Reading a nanobody interface on an Alteromonadaceae DNA-binding protein

The target is a DNA-binding protein from Alteromonadaceae, possibly just one domain of it: MSKLEKTQKERELAQRIKKDLIEQHGMLVFGKTLYQVLGFTNGDAFRQAFKRGKLPVAVFELEGKRGRYALAEDIANWLASRRMTVNVQEQRGGVP

The starting binder is a 112-residue nanobody: EVQLVESGGGLVQAGGSLRLSCVASGITIRNSLLAWYRQPPGNERDWVATIFRTTTEYADSVKGRFTVSRDNAKNTLYLQMNSLEPEDTATYYCWDYARDIWGQGTLVTVSS

Backbone model:
Amino acid sequence: MSKLEKTQKERELAQRIKKDLIEQHGMLVFGKTLYQVLGFTNGDAFRQAFKRGKLPVAVFELEGKRGRYALAEDIANWLASRRMTVNVQEQRGGVP
Amino acid sequence: EVQLVESGGGLVQAGGSLRLSCVASGITIRNSLLAWYRQPPGNERDWVATIFRTTTEYADSVKGRFTVSRDNAKNTLYLQMNSLEPEDTATYYCWDYARDIWGQGTLVTVSS
Repeated sequence: MSKLEKTQKERELAQRIKKDLIEQHGMLVFGKTLYQVLGFTNGDAFRQAFKRGKLPVAVFELEGKRGRYALAEDIANWLASRRMTVNVQEQRGGVP
Repeated sequence: EVQLVESGGGLVQAGGSLRLSCVASGITIRNSLLAWYRQPPGNERDWVATIFRTTTEYADSVKGRFTVSRDNAKNTLYLQMNSLEPEDTATYYCWDYARDIWGQGTLVTVSS
């Protein structure tokens, strides 16, 4: 699959993930869903990463609202981008 | 301490079926973007299928023959493989997009 075809497949996946998230949660994702889609096992780990500035997407607070939010589009784009590279060395060495 | 463990591989004759399982621990698969990959002998890992909630996507080579699904209560991802061909011979892995973790793999051998 060419680089251009991989990029097109990534965009298509991102759009389908975004549609799913928006239908279930709206444009802003928060709470348990937010930290789970980003790969955190619990809210404490997520909050720690937020404080350290170590999150993979922009996460923000809203005036007058509790908790942390991220755009569904940003989450979808990030998740889809993670398919871009798989190499033989990681496959052999990355499994326990 | 997130782990993915594949099982269900084995030897099957062409035209046969197998169902692979990937049991997850340390994460809840309900909101996880997960994939199946396979590595044919002597080759790179190839993408097979992806699932996020109800959204699924398949490689052209497996469309219509393979179905990815999940059971949230068992925290388990499945790959139903029908109409198997010798070209499907590979080690099959599950992969978590967000955490970039792989299972150990399960070998599927399809004999002619």

The site is mostly helical. The target offers hydrophobic side chains (Ile17, Leu21, Val37, Leu79) alongside charged ones (Arg16, Asp20, Arg82, Arg83). Numbering runs sequentially along each chain, with no antibody scheme. Every structure and outcome here is a computer prediction, with no lab measurement behind it. Each candidate makes swaps in the binder and is compared with the reference, the best design so far.

Looking at L33F + T56Q, the predicted binding verdict is favorable. In CDR1, Phe33 keeps leucine's contacts with target Ile17 and Leu79 and also reaches Arg83, so the ring may fill this patch better. In CDR2, Gln56 gives up a backbone hydrogen bond to target Arg16. The pose shifts, bringing binder Phe52 onto target Leu79. Neither swap can claim sole credit, and both enter the reference.

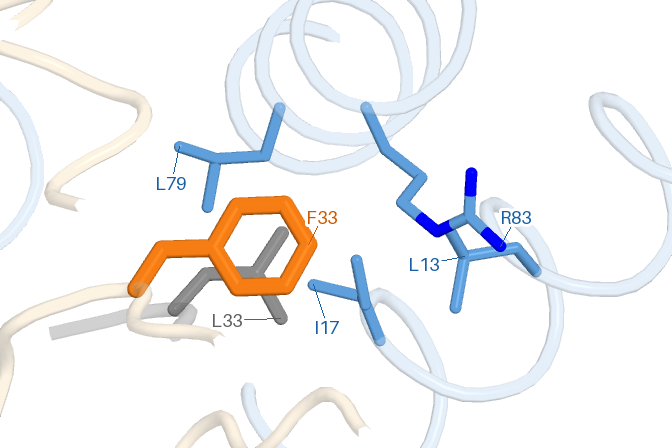
L33F beside target Ile17, Leu79 and Arg83, with the old side chain gray, the new one orange and target residues blue. Here and below, any dashes link polar atoms that lie close in one sampled model; the text follows the consensus of the predictions, so the two can differ.

T50S + F52L gives a binder predicted to bind far worse. Binder position 50 only grazes target Arg83 either way. Binder Phe52 rests against target Ile17, Leu21, Val37 and Leu79, whereas leucine, in a shifted pose, keeps only Ile17. Lost hydrophobic coverage is the likely cost.

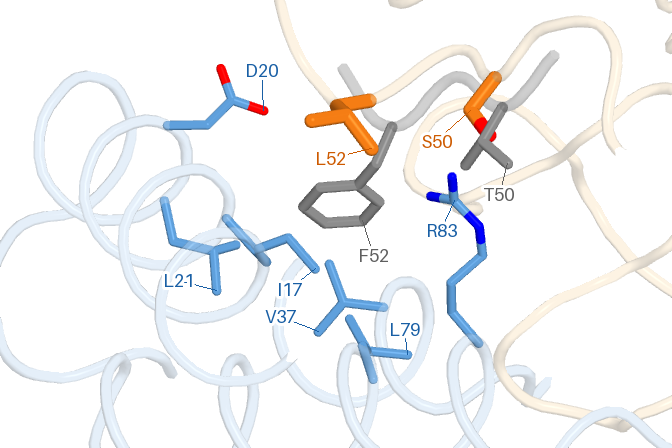
F52L + T50S with target Ile17, Leu21, Val37, Leu79 and Arg83.

Relative to the reference, T50E + R53H is expected to be neutral for binding. Binder Glu50 gains a salt bridge to target Arg83, but binder Glu57 loses its own. The new His53 hydrogen-bonds to target Asp20 where arginine made a salt bridge. These trades may roughly cancel, and the reference stays.

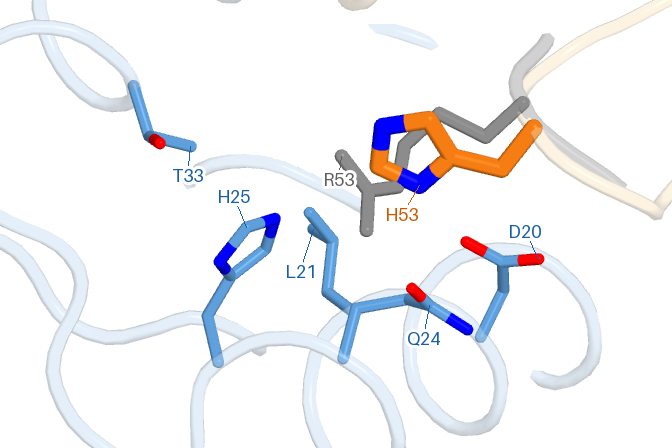
R53H near target Asp20, Gln24 and His25.

Modelled binding with F52W + T55N worsens sharply. Binder Trp52 lies against target Arg16, Ile17 and Asp20, leaving Leu21, Val37 and Leu79 as the pose moves. The larger ring may not fit where phenylalanine does. Binder Asn55 trades packing on target Arg16 for a hydrogen bond to Asp20, while binder Thr54 loses one to that aspartate.

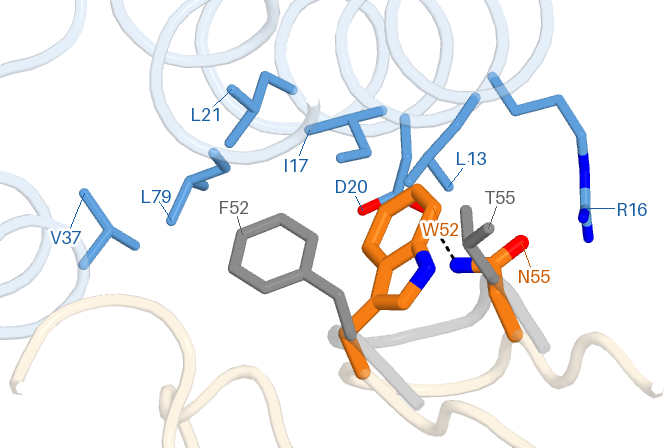
F52W + T55N among target Arg16, Ile17, Asp20 and Leu21.

With the reference as baseline, F52L + Y97T greatly lowers predicted affinity. The pose moves again, and binder Leu52 reaches target Ile17 and Leu21 but misses Val37 and Leu79. In CDR3, Thr97 keeps the backbone hydrogen bond to target Arg82 but lacks tyrosine's contacts with Arg83 and Val86. Either missing ring could contribute.

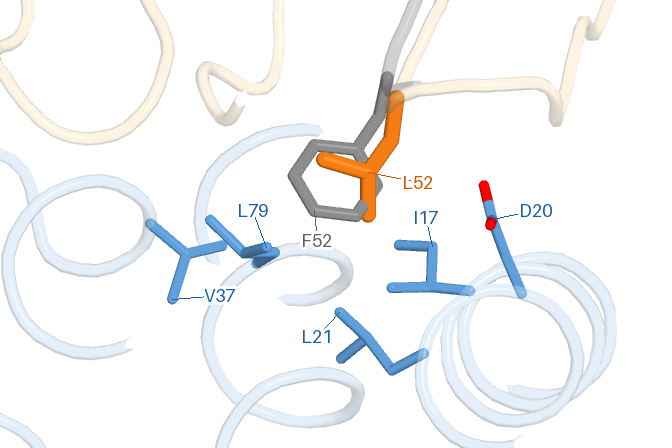
F52L with target Ile17, Leu21, Val37 and Leu79.

For N31S + D100G, the computed binding verdict is unfavorable. Binder Asn31 hydrogen-bonds to target Gln36 and touches Val37, both of which the shorter serine hardly reaches. Binder Gly100 gives up aspartate's salt bridge to target Arg82. The pair doesn't tell us which loss matters.

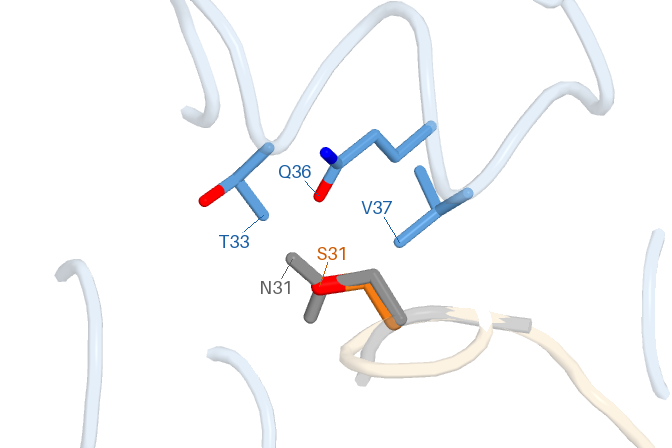
N31S beside target Thr33, Gln36 and Val37.

N31Y + F52V makes the nanobody bind far worse in the prediction. No reliable pose emerges, so there are no new contacts to read. Plausibly valine is too short to replace the binder's Phe52, and tyrosine may be awkward beside target Gln36.

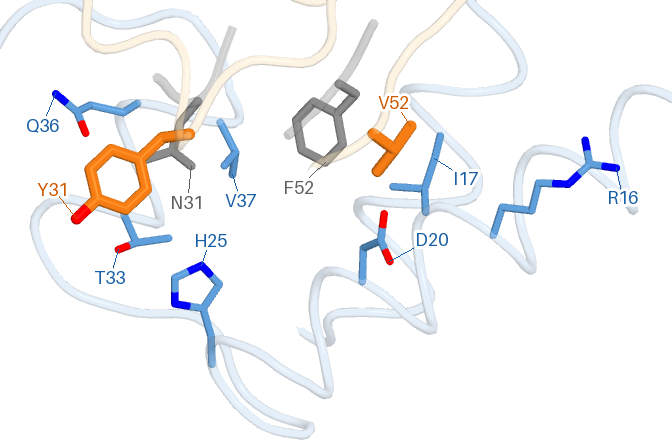
F52V + N31Y with target Ile17, Asp20, Gln36 and Val37.

G26N + R99H is expected to be detrimental to binding. Binder position 26 still only brushes target Thr41, and His99 keeps arginine's packing and hydrogen bond to the backbone of target Gly39. Binder Ala98 comes off target Trp78, but the swapped residues' own contacts don't explain the drop.

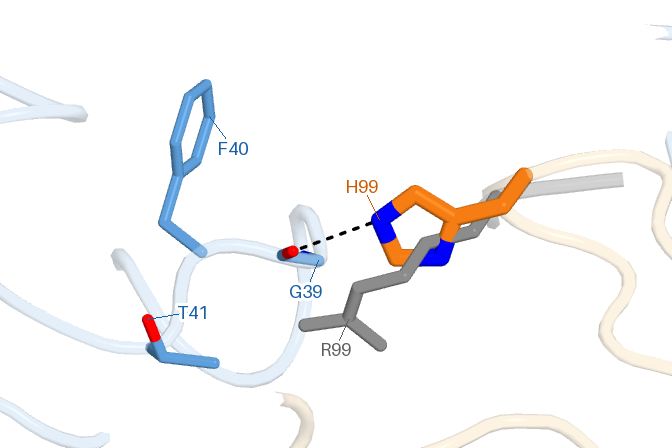
R99H by target Gly39, Phe40 and Thr41.

Predicted binding with F33P + E57Q worsens greatly, and the binder's placement becomes uncertain. Proline removes the ring that lies on target Ile17, Leu79 and Arg83, and may distort the backbone. Glutamine lacks the charge with which binder Glu57 bridges target Arg16 and Arg83. Either could be responsible.

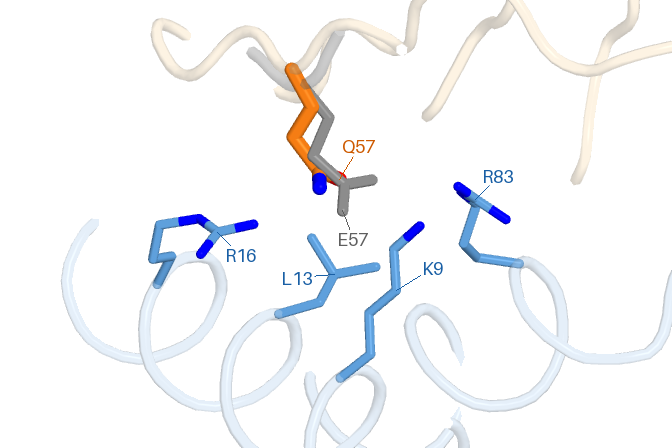
E57Q laid onto the reference pose, near target Leu13, Arg16 and Arg83.

Against the reference, R53V + D100R raises predicted affinity. Binder Val53 simply packs against target Asp20, giving up a salt bridge there and a hydrogen bond to His25. Binder Arg100 rests on target Arg82, replacing a salt bridge with like charges side by side. Charge counting would argue against both swaps. However, binder Thr55 gains hydrogen bonds to target Asp20 and the Arg16 backbone, so CDR2 may seat better. Both swaps are carried forward.

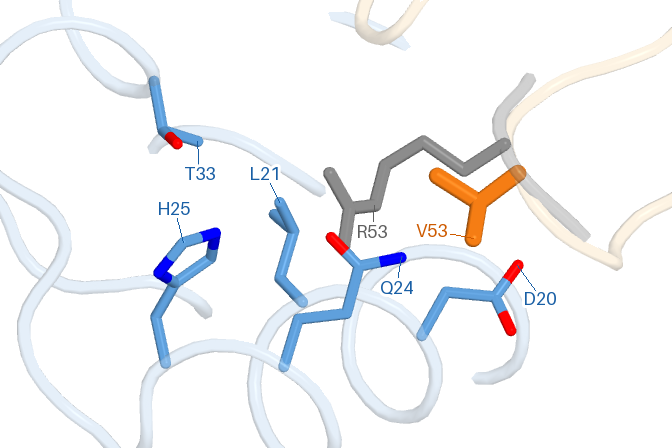
R53V near target Asp20, Leu21, Gln24 and His25.

Looking at T54K + R99H, the modelled binding verdict is strongly unfavorable. Binder Lys54 keeps a backbone hydrogen bond to target Asp20 and trades threonine's side-chain bond for a salt bridge to Glu23. Binder His99 still holds target Gly39, while binder Thr55 loses its bond to the target's Arg16 backbone. These modest changes don't account well for so large a drop.

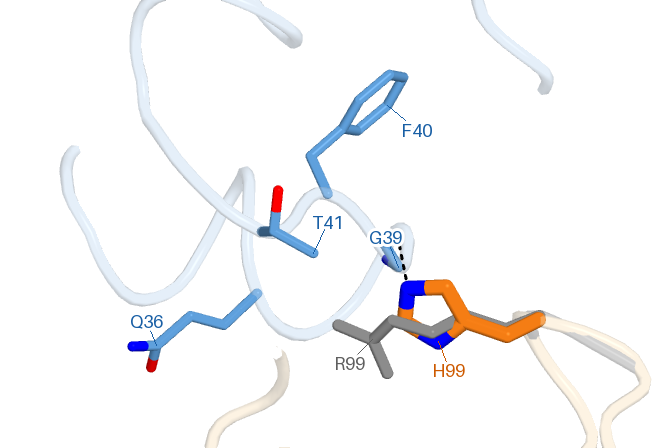
R99H with target Gln36, Gly39, Phe40 and Thr41.

T54K + T55R yields a binder predicted to bind worse. Both binder threonines hydrogen-bond to target Asp20 through backbone and side chain. Lys54 now only skims target Gln24, while Arg55 forms a salt bridge with target Asp20 but sits near the positive Arg16. One salt bridge seems a poor substitute for that network.

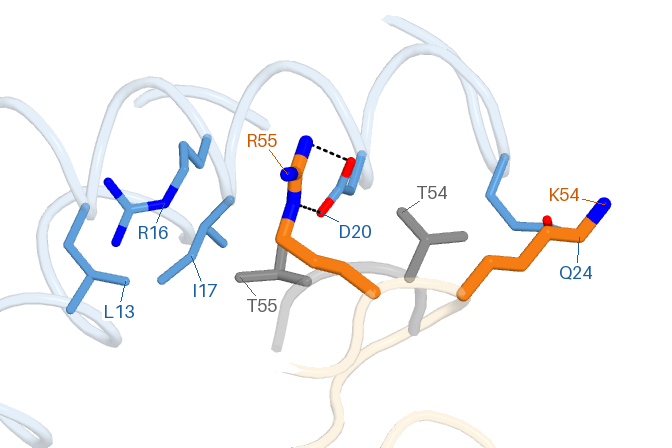
T55R + T54K beside target Arg16, Asp20 and Gln24.

Relative to the reference, F52W + A98L is expected to be very detrimental to binding. Binder Leu98 keeps alanine's contact with target Trp78 and adds Val37, Gly39 and a backbone bond to Arg82. Binder Trp52 keeps target Ile17 and Leu21 but loses Asp20, Val37 and Leu79. Tryptophan again looks a poor fit, though leucine could share the blame.

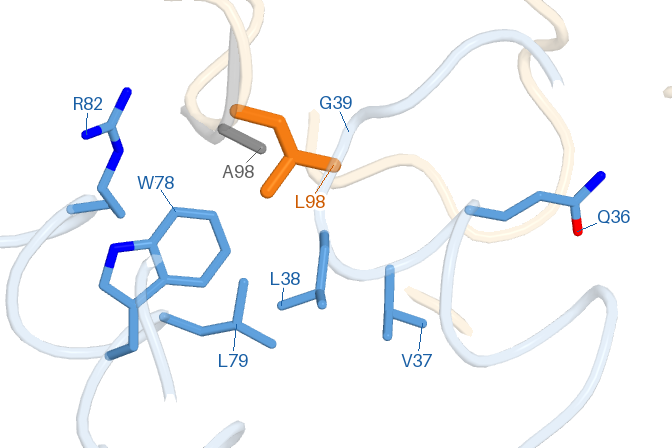
A98L among target Val37, Gly39, Trp78 and Arg82.

Computed binding with G26A + N31V holds. Binder Ala26, like glycine, makes little contact with target Thr41. Binder Val31 packs against target Gln36 instead of hydrogen-bonding to it, which suggests that bond is replaceable. The reference is unchanged.

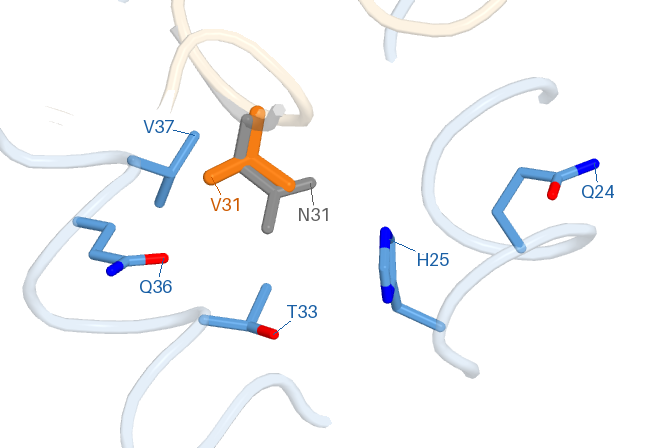
N31V near target Thr33, Gln36 and Val37.

With the reference as baseline, T54K + R99N raises predicted affinity. Binder Lys54 again trades a side-chain bond to target Asp20 for a salt bridge to Glu23, and binder Asn99 preserves arginine's contacts with target Gly39. In CDR1, Gly26 and Thr28 gain hydrogen bonds to target Thr41 and Gln36, respectively. This candidate differs from T54K + R99H only at position 99, so asparagine is clearly favored over histidine here, perhaps because it lets CDR1 settle closer. Both swaps join the reference.

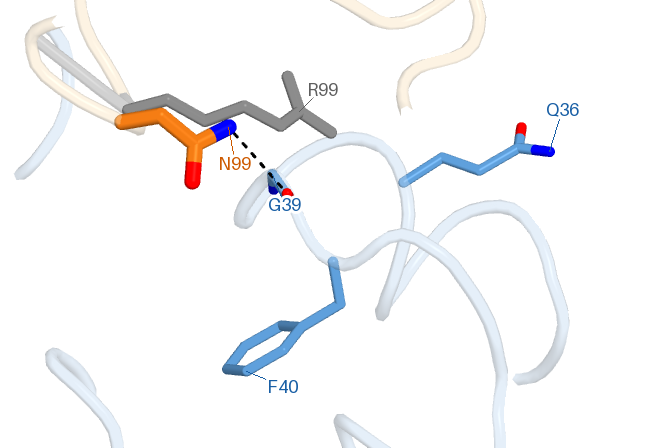
R99N by target Gln36, Gly39 and Phe40.

For K54N + N99I, the predicted binding verdict is unfavorable. Binder Asn54 loses the salt bridge to target Glu23. Binder Ile99 still touches target Gly39, but its nonpolar side chain cannot hydrogen-bond to that backbone. The bond from binder Gly26 to target Thr41 also goes, and any of these losses may matter.

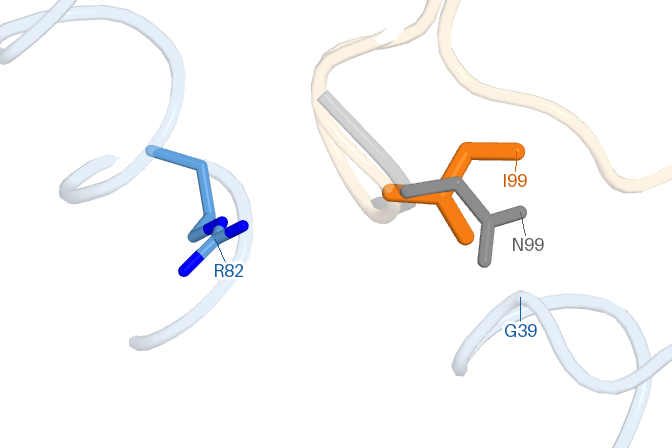
N99I with target Gly39 and Arg82.

E57R + N99Y makes the modelled nanobody bind far worse, with no dependable pose. Arginine puts a positive charge where binder Glu57 pairs with target Arg16 and Arg83, so repulsion is a reasonable guess. A bulky tyrosine beside target Gly39 may also interfere.

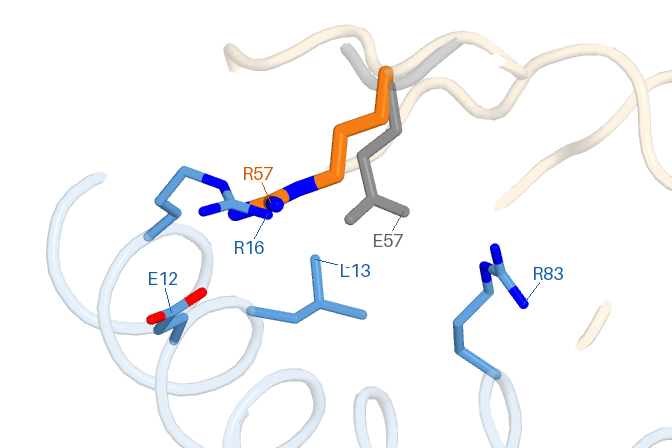
E57R laid onto the reference pose, near target Glu12, Arg16 and Arg83.

The best design overall carries L33F + R53V + T54K + T56Q + R99N + D100R. It has a confidently modelled interface and is predicted to bind far better than the start: EVQLVESGGGLVQAGGSLRLSCVASGITIRNSFLAWYRQPPGNERDWVATIFVKTQEYADSVKGRFTVSRDNAKNTLYLQMNSLEPEDTATYYCWDYANRIWGQGTLVTVSS

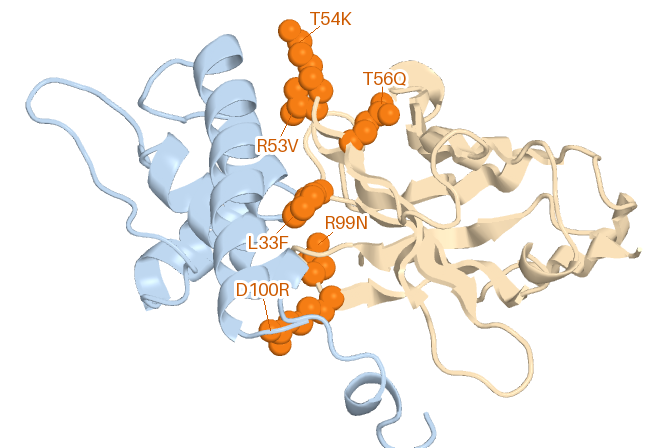
The final complex, with the target pale blue, the binder pale orange and side chains that differ from the start as orange spheres.

For this target, the predictions favor an aromatic core: binder Phe33 and Phe52 over target Ile17 and Leu79, and binder Tyr97 along target Arg82, Arg83 and Val86. Around it they favor an acidic residue at binder position 57 between target Arg16 and Arg83, and a small hydrogen-bonding threonine at 55 facing target Asp20. Asparagine at binder position 99 suits the target's Gly39 backbone, and binder Lys54, reaching target Glu23, comes out ahead only in its company. Binder positions 31 and 53 appear more tolerant, and the salt bridges at 53 and 100 look dispensable.

Above all, the predictions argue against replacing binder Phe52. Every candidate with leucine, valine or tryptophan there fares far worse, though always alongside a second swap. With the same caveat, they disfavor proline at binder position 33, losing the negative charge at 57, asparagine or arginine at 55, and histidine, isoleucine or tyrosine at 99.